Substitutions in a minibinder against a DUF2147 domain protein

The surface this binder covers is a stretch of beta strands and adjoining loops, where aromatic and aliphatic side chains lie among charged ones. It belongs to a DUF2147 domain-containing protein from an unclassified Sulfurimonas, and the sequence here may be just one domain. The binder, 94 residues long, meets it mainly with its third and fourth helices. All structures and binding changes below come from computer prediction, with nothing measured in the lab.

Target sequence: MRKIFSFFMFLLAYNPISHAGSGEFNDIWLLTRDHILDGKLDPTKKNDEVELSMRLNSHHNKFSGEYAEIKNDSVFIGETYTARGTTLIQFFQYGKTFYVIHNGQKVDNNRYVGTWFAVGNLSGDFELRKK

Starting binder: SFVDADDIENFSDEELEEVAEELLKRIQEVRAQLEAMQASGKASKADVAKLQKELLEYIKIFLALKDEMGDNEAVVDAGWELMSAFKILHQLMQ

Co-folded model of the target and the binder:
Amino acid sequence: MRKIFSFFMFLLAYNPISHAGSGEFNDIWLLTRDHILDGKLDPTKKNDEVELSMRLNSHHNKFSGEYAEIKNDSVFIGETYTARGTTLIQFFQYGKTFYVIHNGQKVDNNRYVGTWFAVGNLSGDFELRKK
Amino acid sequence: SFVDADDIENFSDEELEEVAEELLKRIQEVRAQLEAMQASGKASKADVAKLQKELLEYIKIFLALKDEMGDNEAVVDAGWELMSAFKILHQLMQ
């Protein structure tokens, strides 16, 4: 009886904790990318603007995603981490014949900015913005 | 490659799981080779290009598995291992 009482109090104090970060990446995000050649916007390339459906994995700082409303084979996988008070982001797009690396930082509650690099020596700037 | 990505849509659930686990193992082997090249400082352009080509083939398999299995644990793990391998690859290319 004493052990049962202590067990109940421990269970009440020890609630299961969800590992899913419910707010940040469980929503639609707008990814925009420009092309930078020799420090300038490349006038021969169109900027990308796509909506991503993002979700957290079982780890709080890891996420995955895909194009939200169009059929596309790409998969997005990424993570965030904090260094000296700055939240950094790195995420990859995997496509059948290419990949894109994104490295950036959080600039406000709804926005990450940074640079991207892809096969074929392509690069530019990106913004990832929660809608 | 050890499997044709175009065949994956016809695999049973058991075959899909086996392919996912094999893919994960093979990506880990590529990452280990890349880590060894980085640690030794001896990385030829040909060897790095060969591993890049191999990883690009693994992306095709990964995408086919993701399409069939969704967020299956082995498929998710393979995506993370690809990310780890490409990070090292790009460091060696610079």

Each variant is made from, and compared with, the best design so far, which I call the parent sequence. Substitutions are always in the binder.

The first variant combines L63K and D71Q. L63, in helix 3, rests against the target's V75, Y94, G95 and K96, while the loop residue D71 forms a salt bridge with target R55. For this binder, the pair is predicted to hinder binding severely. No reliable bound arrangement emerges. Putting a charge on a largely nonpolar patch could be responsible, as could losing the salt bridge.

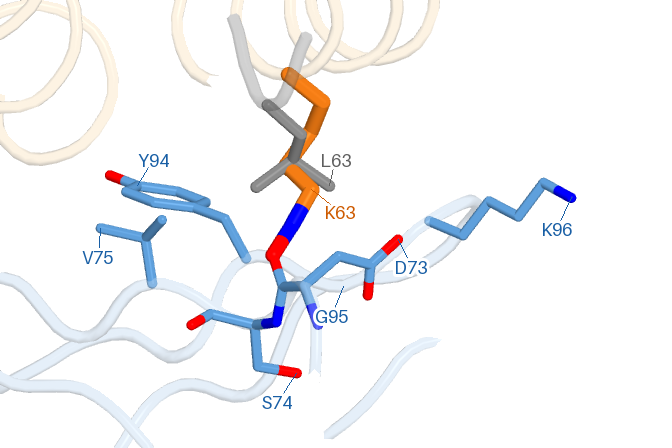
L63K beside target V75, Y94, G95 and K96, with the old side chain in gray, the new one in orange and target residues in blue. Here and below, any dashes link polar atoms that lie close in one sampled model; the text counts only contacts that most of the models share.

Next come Q52W and L82I. Q52, in helix 3, hydrogen bonds to target Y99, and L82, in helix 4, leans on target Y94. The predicted complex is much looser than with the parent sequence, and the binder cannot be placed with confidence. Tryptophan may be too bulky to replace glutamine, or beta-branched isoleucine may sit poorly in the helix.

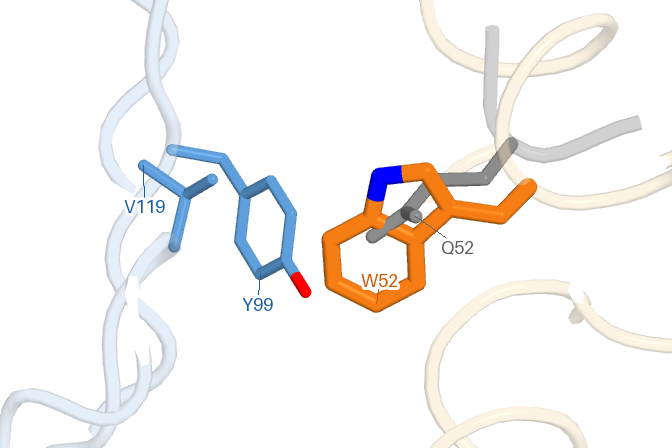
Q52W with target Y99 and V119.

Another variant pairs D71P, at the partner of target R55, with M83F. M83, in helix 4, lies against the target's E79, Q90 and F92 and makes a backbone hydrogen bond to Y94. The computed verdict on binding is neutral, so the parent sequence stays. P71 touches target F10, and F83 covers target I77, G78, E79 and F92, keeping the backbone bond. Binder F62 and L63 lose touch with target Y94, so gains and losses may cancel. The D71 salt bridge looks dispensable, at least in this combination.

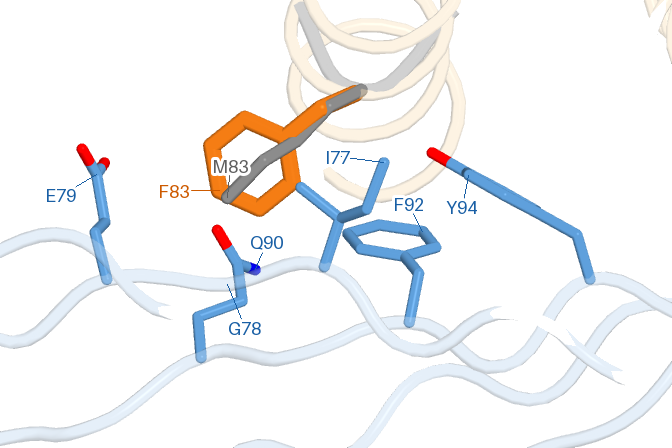
M83F near target I77, E79, F92 and Y94, with the old binder laid onto the new pose.

L56G removes a helix 3 side chain that contacts target Y99. With it applied, predicted binding is reduced. Glycine makes no lasting contact, and binder Q52 and I59 also let go of Y99. The leucine probably supports this whole group of contacts, and glycine's flexibility may weaken the helix too.

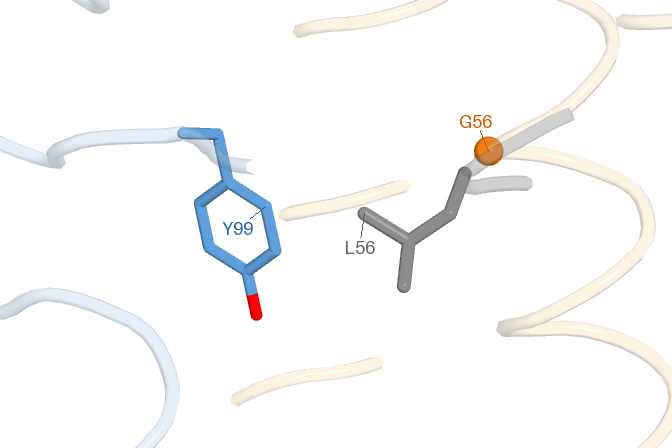
L56G next to target Y99.

M83K puts a positive charge where methionine meets target E79, Q90 and F92. This substitution is predicted to help binding, and it enters the parent sequence. K83 lies along target I77, G78 and F92, forms a salt bridge with E79 and hydrogen bonds to Q90, taking over both polar interactions from binder K87. Lysine's hydrocarbon stem and charged tip plausibly suit a site where nonpolar surface borders an acid.

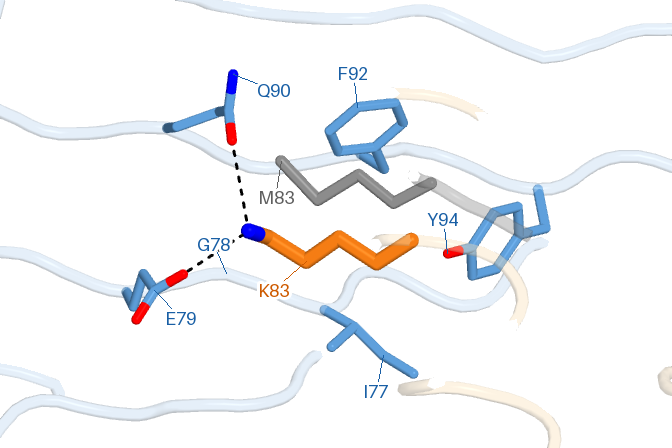
M83K among target I77, E79, Q90, F92 and Y94.

K66Q neutralizes a helix 3 lysine that touches target V75 and sits near the like charge of target R55. The modelled binder is likely far looser than its parent, and no trustworthy pose is found. Removing a repulsion ought to help, so the contacts do not readily explain this. Perhaps the lysine's reach or charge matters more than its awkward neighbor.

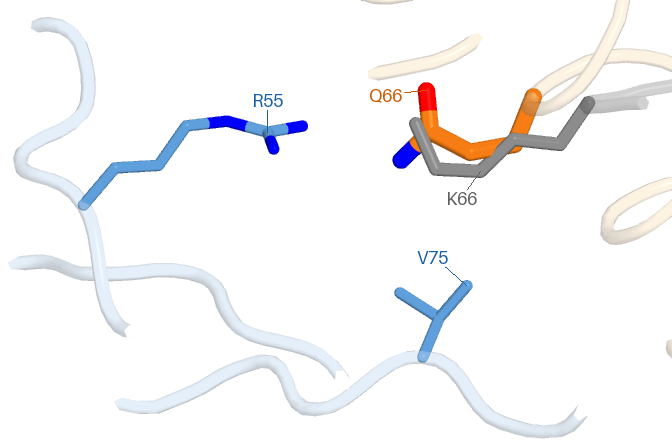
K66Q with target R55 and V75.

L82A shortens the leucine that rests on target Y94. The predicted effect on binding is strongly unfavorable. Alanine only grazes the tyrosine. That is a small contact to lose for so large a penalty, and I suspect L82 also helps hold the binder's own helices in position.

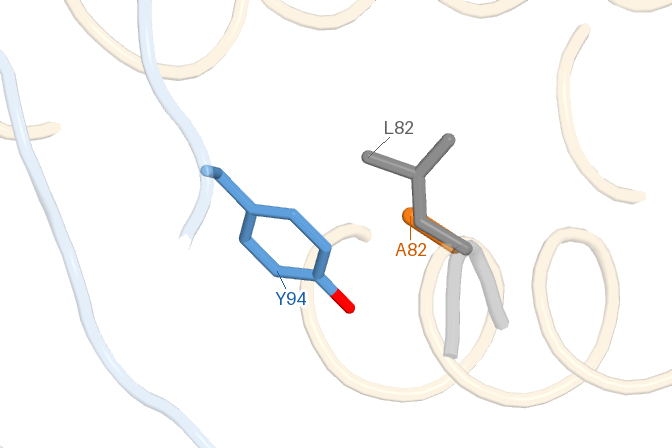
L82A beside target Y94.

The following variant has D67E and K83H. D67, in helix 3, is close to another acid, target D73, and K83 holds the salt bridge to target E79. With both applied, binding is expected to be enhanced, and the parent sequence takes them on. The pose shifts, and E67 touches target N72. H83 fits against target I77, F92 and Y94 and hydrogen bonds to E79 and Y94. Binder K87 regains its salt bridge with E79, and binder K66 is no longer close to target R55. A polar ring and less charge repulsion could both contribute, but neither substitution can be credited alone.

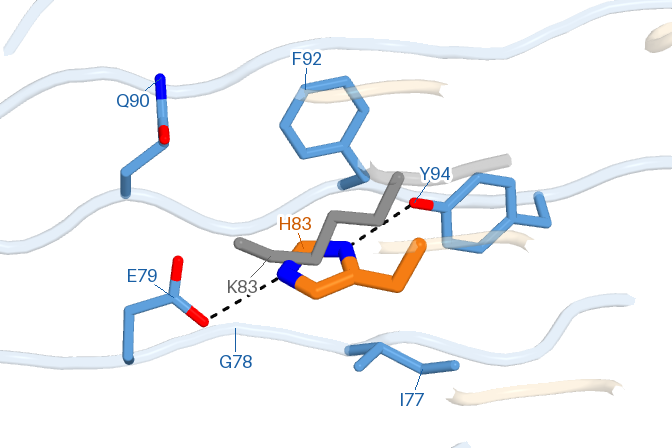
K83H with target I77, E79, F92 and Y94.

F86I changes the helix 4 ring that nestles among target F92, Y94 and Y99. The prediction is that it hinders binding badly. Isoleucine still reaches those aromatics and adds target I101, but the pose moves: binder H83 loses its hydrogen bond to target E79, and binder E67 leaves target N72. A flat ring probably seats the helix in a way that a branched side chain cannot.

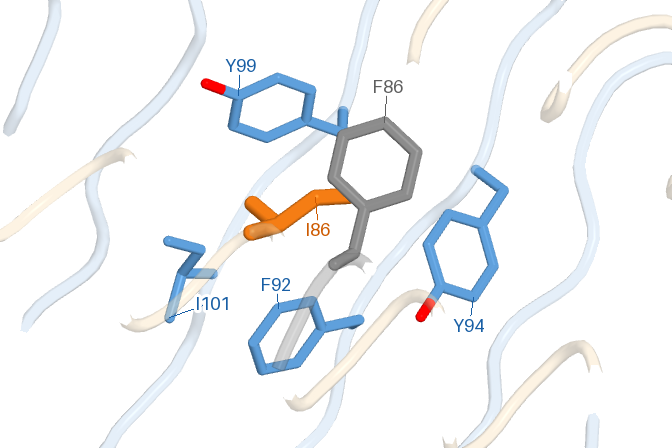
F86I among target F92, Y94, Y99 and I101.

L56M and Y58F are both in helix 3. L56 now touches target F98 and Y99, whereas Y58 has no persistent contact with the target. This binder is predicted to be tighter, and it becomes the parent sequence. M56 lies on target Y99, F58 still makes no stable contact, and binder L82 loosens its hold on target Y94. These contacts do not account for the gain, which might come from methionine's flexibility or from packing within the binder.

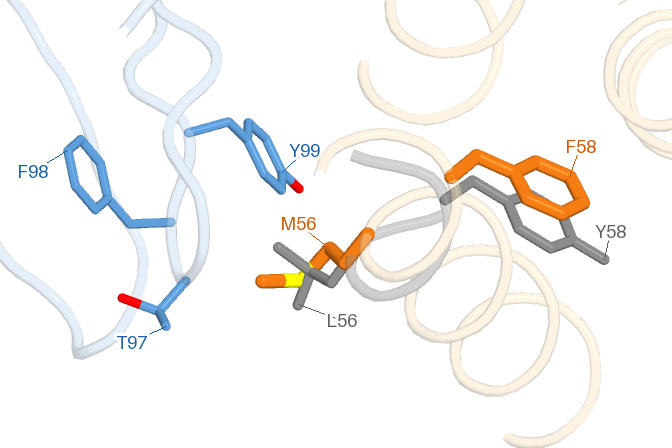
L56M and Y58F, with target T97, F98 and Y99.

L82A returns, this time with F86L. L82 now only brushes target Y94, while F86 remains among target F92, Y94 and Y99. The computed call is strongly unfavorable, with no dependable placement of the binder. Since L82A was costly by itself, this says little about leucine at 86.

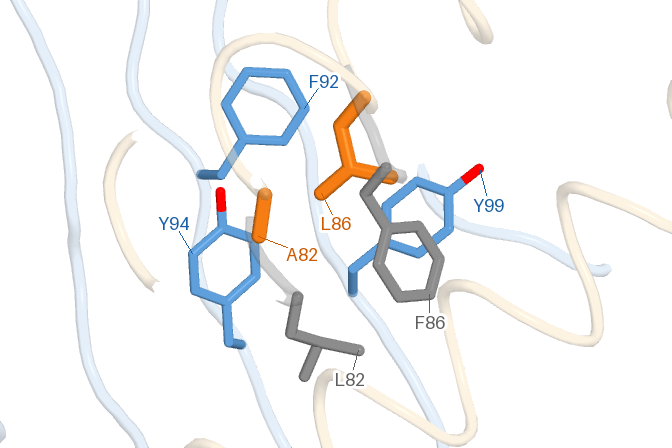
F86L and L82A near target F92, Y94 and Y99.

H83A removes the ring that lies against target I77, F92 and Y94 and hydrogen bonds to E79 and Y94. With this substitution, modelled binding is weakened. Alanine keeps only target F92 and a backbone hydrogen bond to Y94, and binder W80 loses target F63. The histidine side chain therefore seems to contribute through its packing, its polar bonding or both.

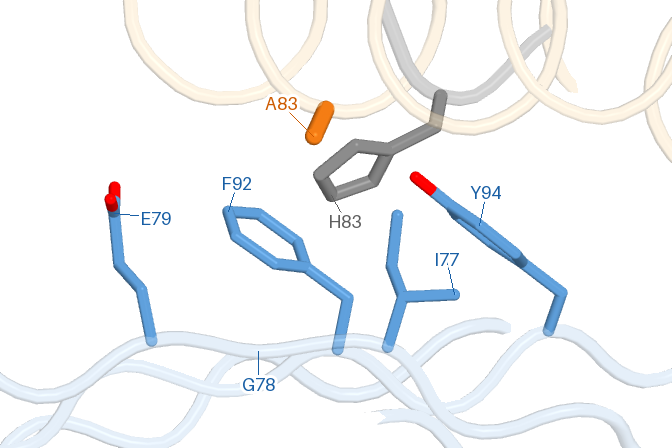
H83A with target I77, E79, F92 and Y94.

E67Q takes the charge off the residue touching target N72, and F86W enlarges the ring amid target F92, Y94 and Y99. Together they are predicted to impair binding greatly. Q67 still meets N72, but W86 misses F92, and binder Q52 and M56 both lose target Y99. An oversized ring may be prying this end of the interface apart, though the lost charge could also matter.

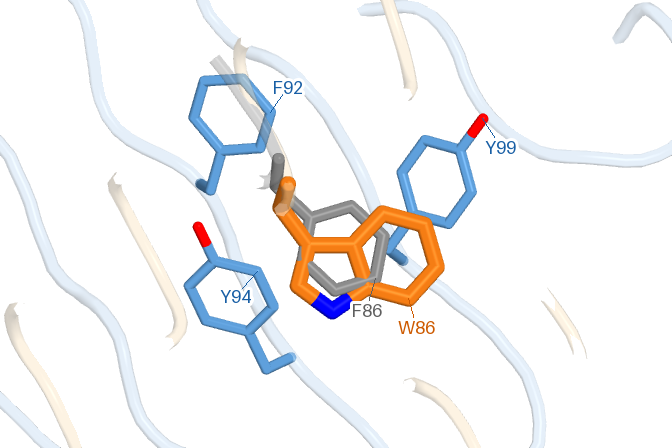
F86W beside target F92, Y94 and Y99.

Q52N shortens the hydrogen bond partner of target Y99, and F86M puts a flexible chain in place of the ring at the target's aromatic cluster. The prediction is a looser binder than the parent sequence. Both new residues keep their predecessors' contacts, although binder H83 no longer lies against target Y94. The same partners may be met with a poorer fit, but the contacts give no clear cause.

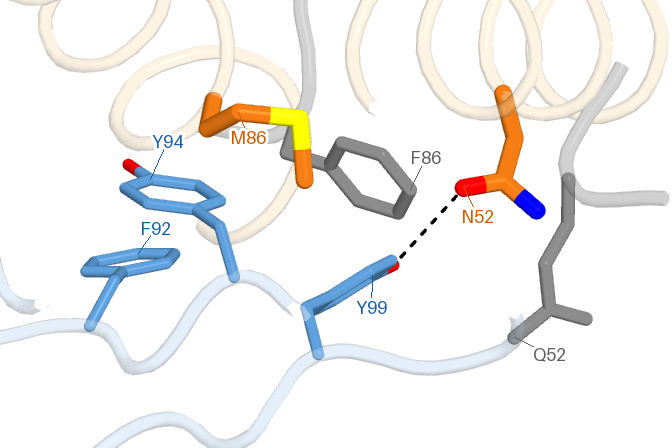
F86M and Q52N, with target F92, Y94 and Y99.

E67H and H83R replace the glutamate at target N72 and the histidine between target I77, E79, F92 and Y94. The predicted effect is markedly unfavorable. H67 finds no regular partner. R83 forms a salt bridge with target E79 but misses I77, and binder K87 loses its own bridge to E79. Lysine also displaced that bridge yet helped, so arginine's shape or the change at 67 is a likelier explanation.

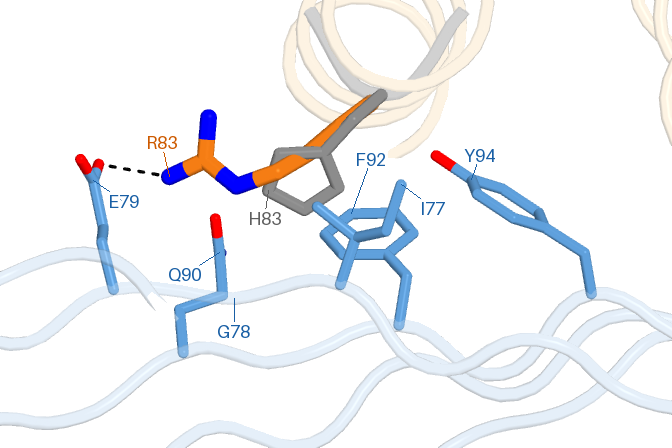
H83R near target I77, E79, F92 and Y94, with the old binder laid onto the new pose.

L63A and K66L alter helix 3. L63 covers target S74, V75, G95 and K96, and binder K66 touches target V75 and by now forms a salt bridge with target E66. With both applied, expected binding drops sharply, and no credible pose remains. Losing either the leucine's bulk or the lysine's charge could explain it.

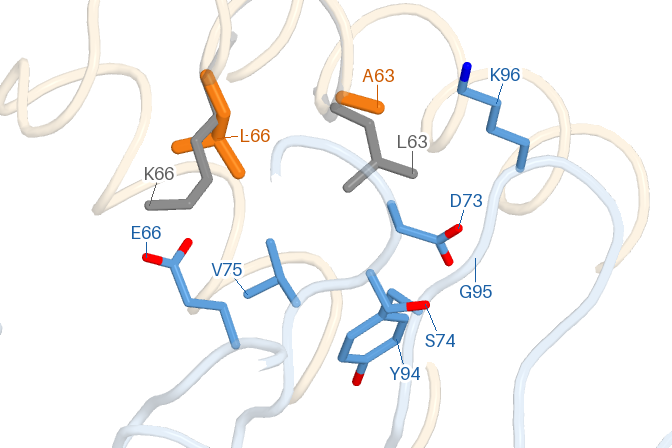
L63A and K66L near target E66, V75, G95 and K96, with the variant laid onto the earlier design's pose.

The best design overall carries L56M, Y58F, D67E and M83H, the last reached by way of lysine. Its interface is confidently modelled, and it is predicted to bind far better than the start.

Final binder: SFVDADDIENFSDEELEEVAEELLKRIQEVRAQLEAMQASGKASKADVAKLQKELMEFIKIFLALKEEMGDNEAVVDAGWELHSAFKILHQLMQ

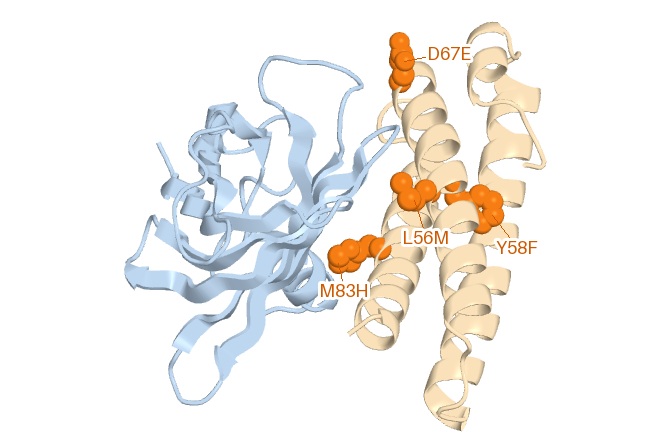
The whole final complex, with the target in pale blue, the binder in pale orange and side chains that differ from the start as orange spheres.

For this target, the predictions favor a binder that covers the aromatic F92, Y94 and Y99 with phenylalanine at 86; no variant with a branched, flexible or larger replacement does as well. Binder position 83 suits a side chain that both covers target I77 and bonds to target E79, as histidine and lysine do, with binder K87 supplying the salt bridge alongside histidine. Target Y99 is best met by methionine or leucine at 56, with glutamine at 52.

Around target V75, the predictions favor keeping binder L63 and K66, with E67 next to target N72, though only K66 is tested alone. They argue against trimming 56 to glycine, trimming 82 or 83 to alanine, and removing the lysine at 66 merely because a like charge is nearby.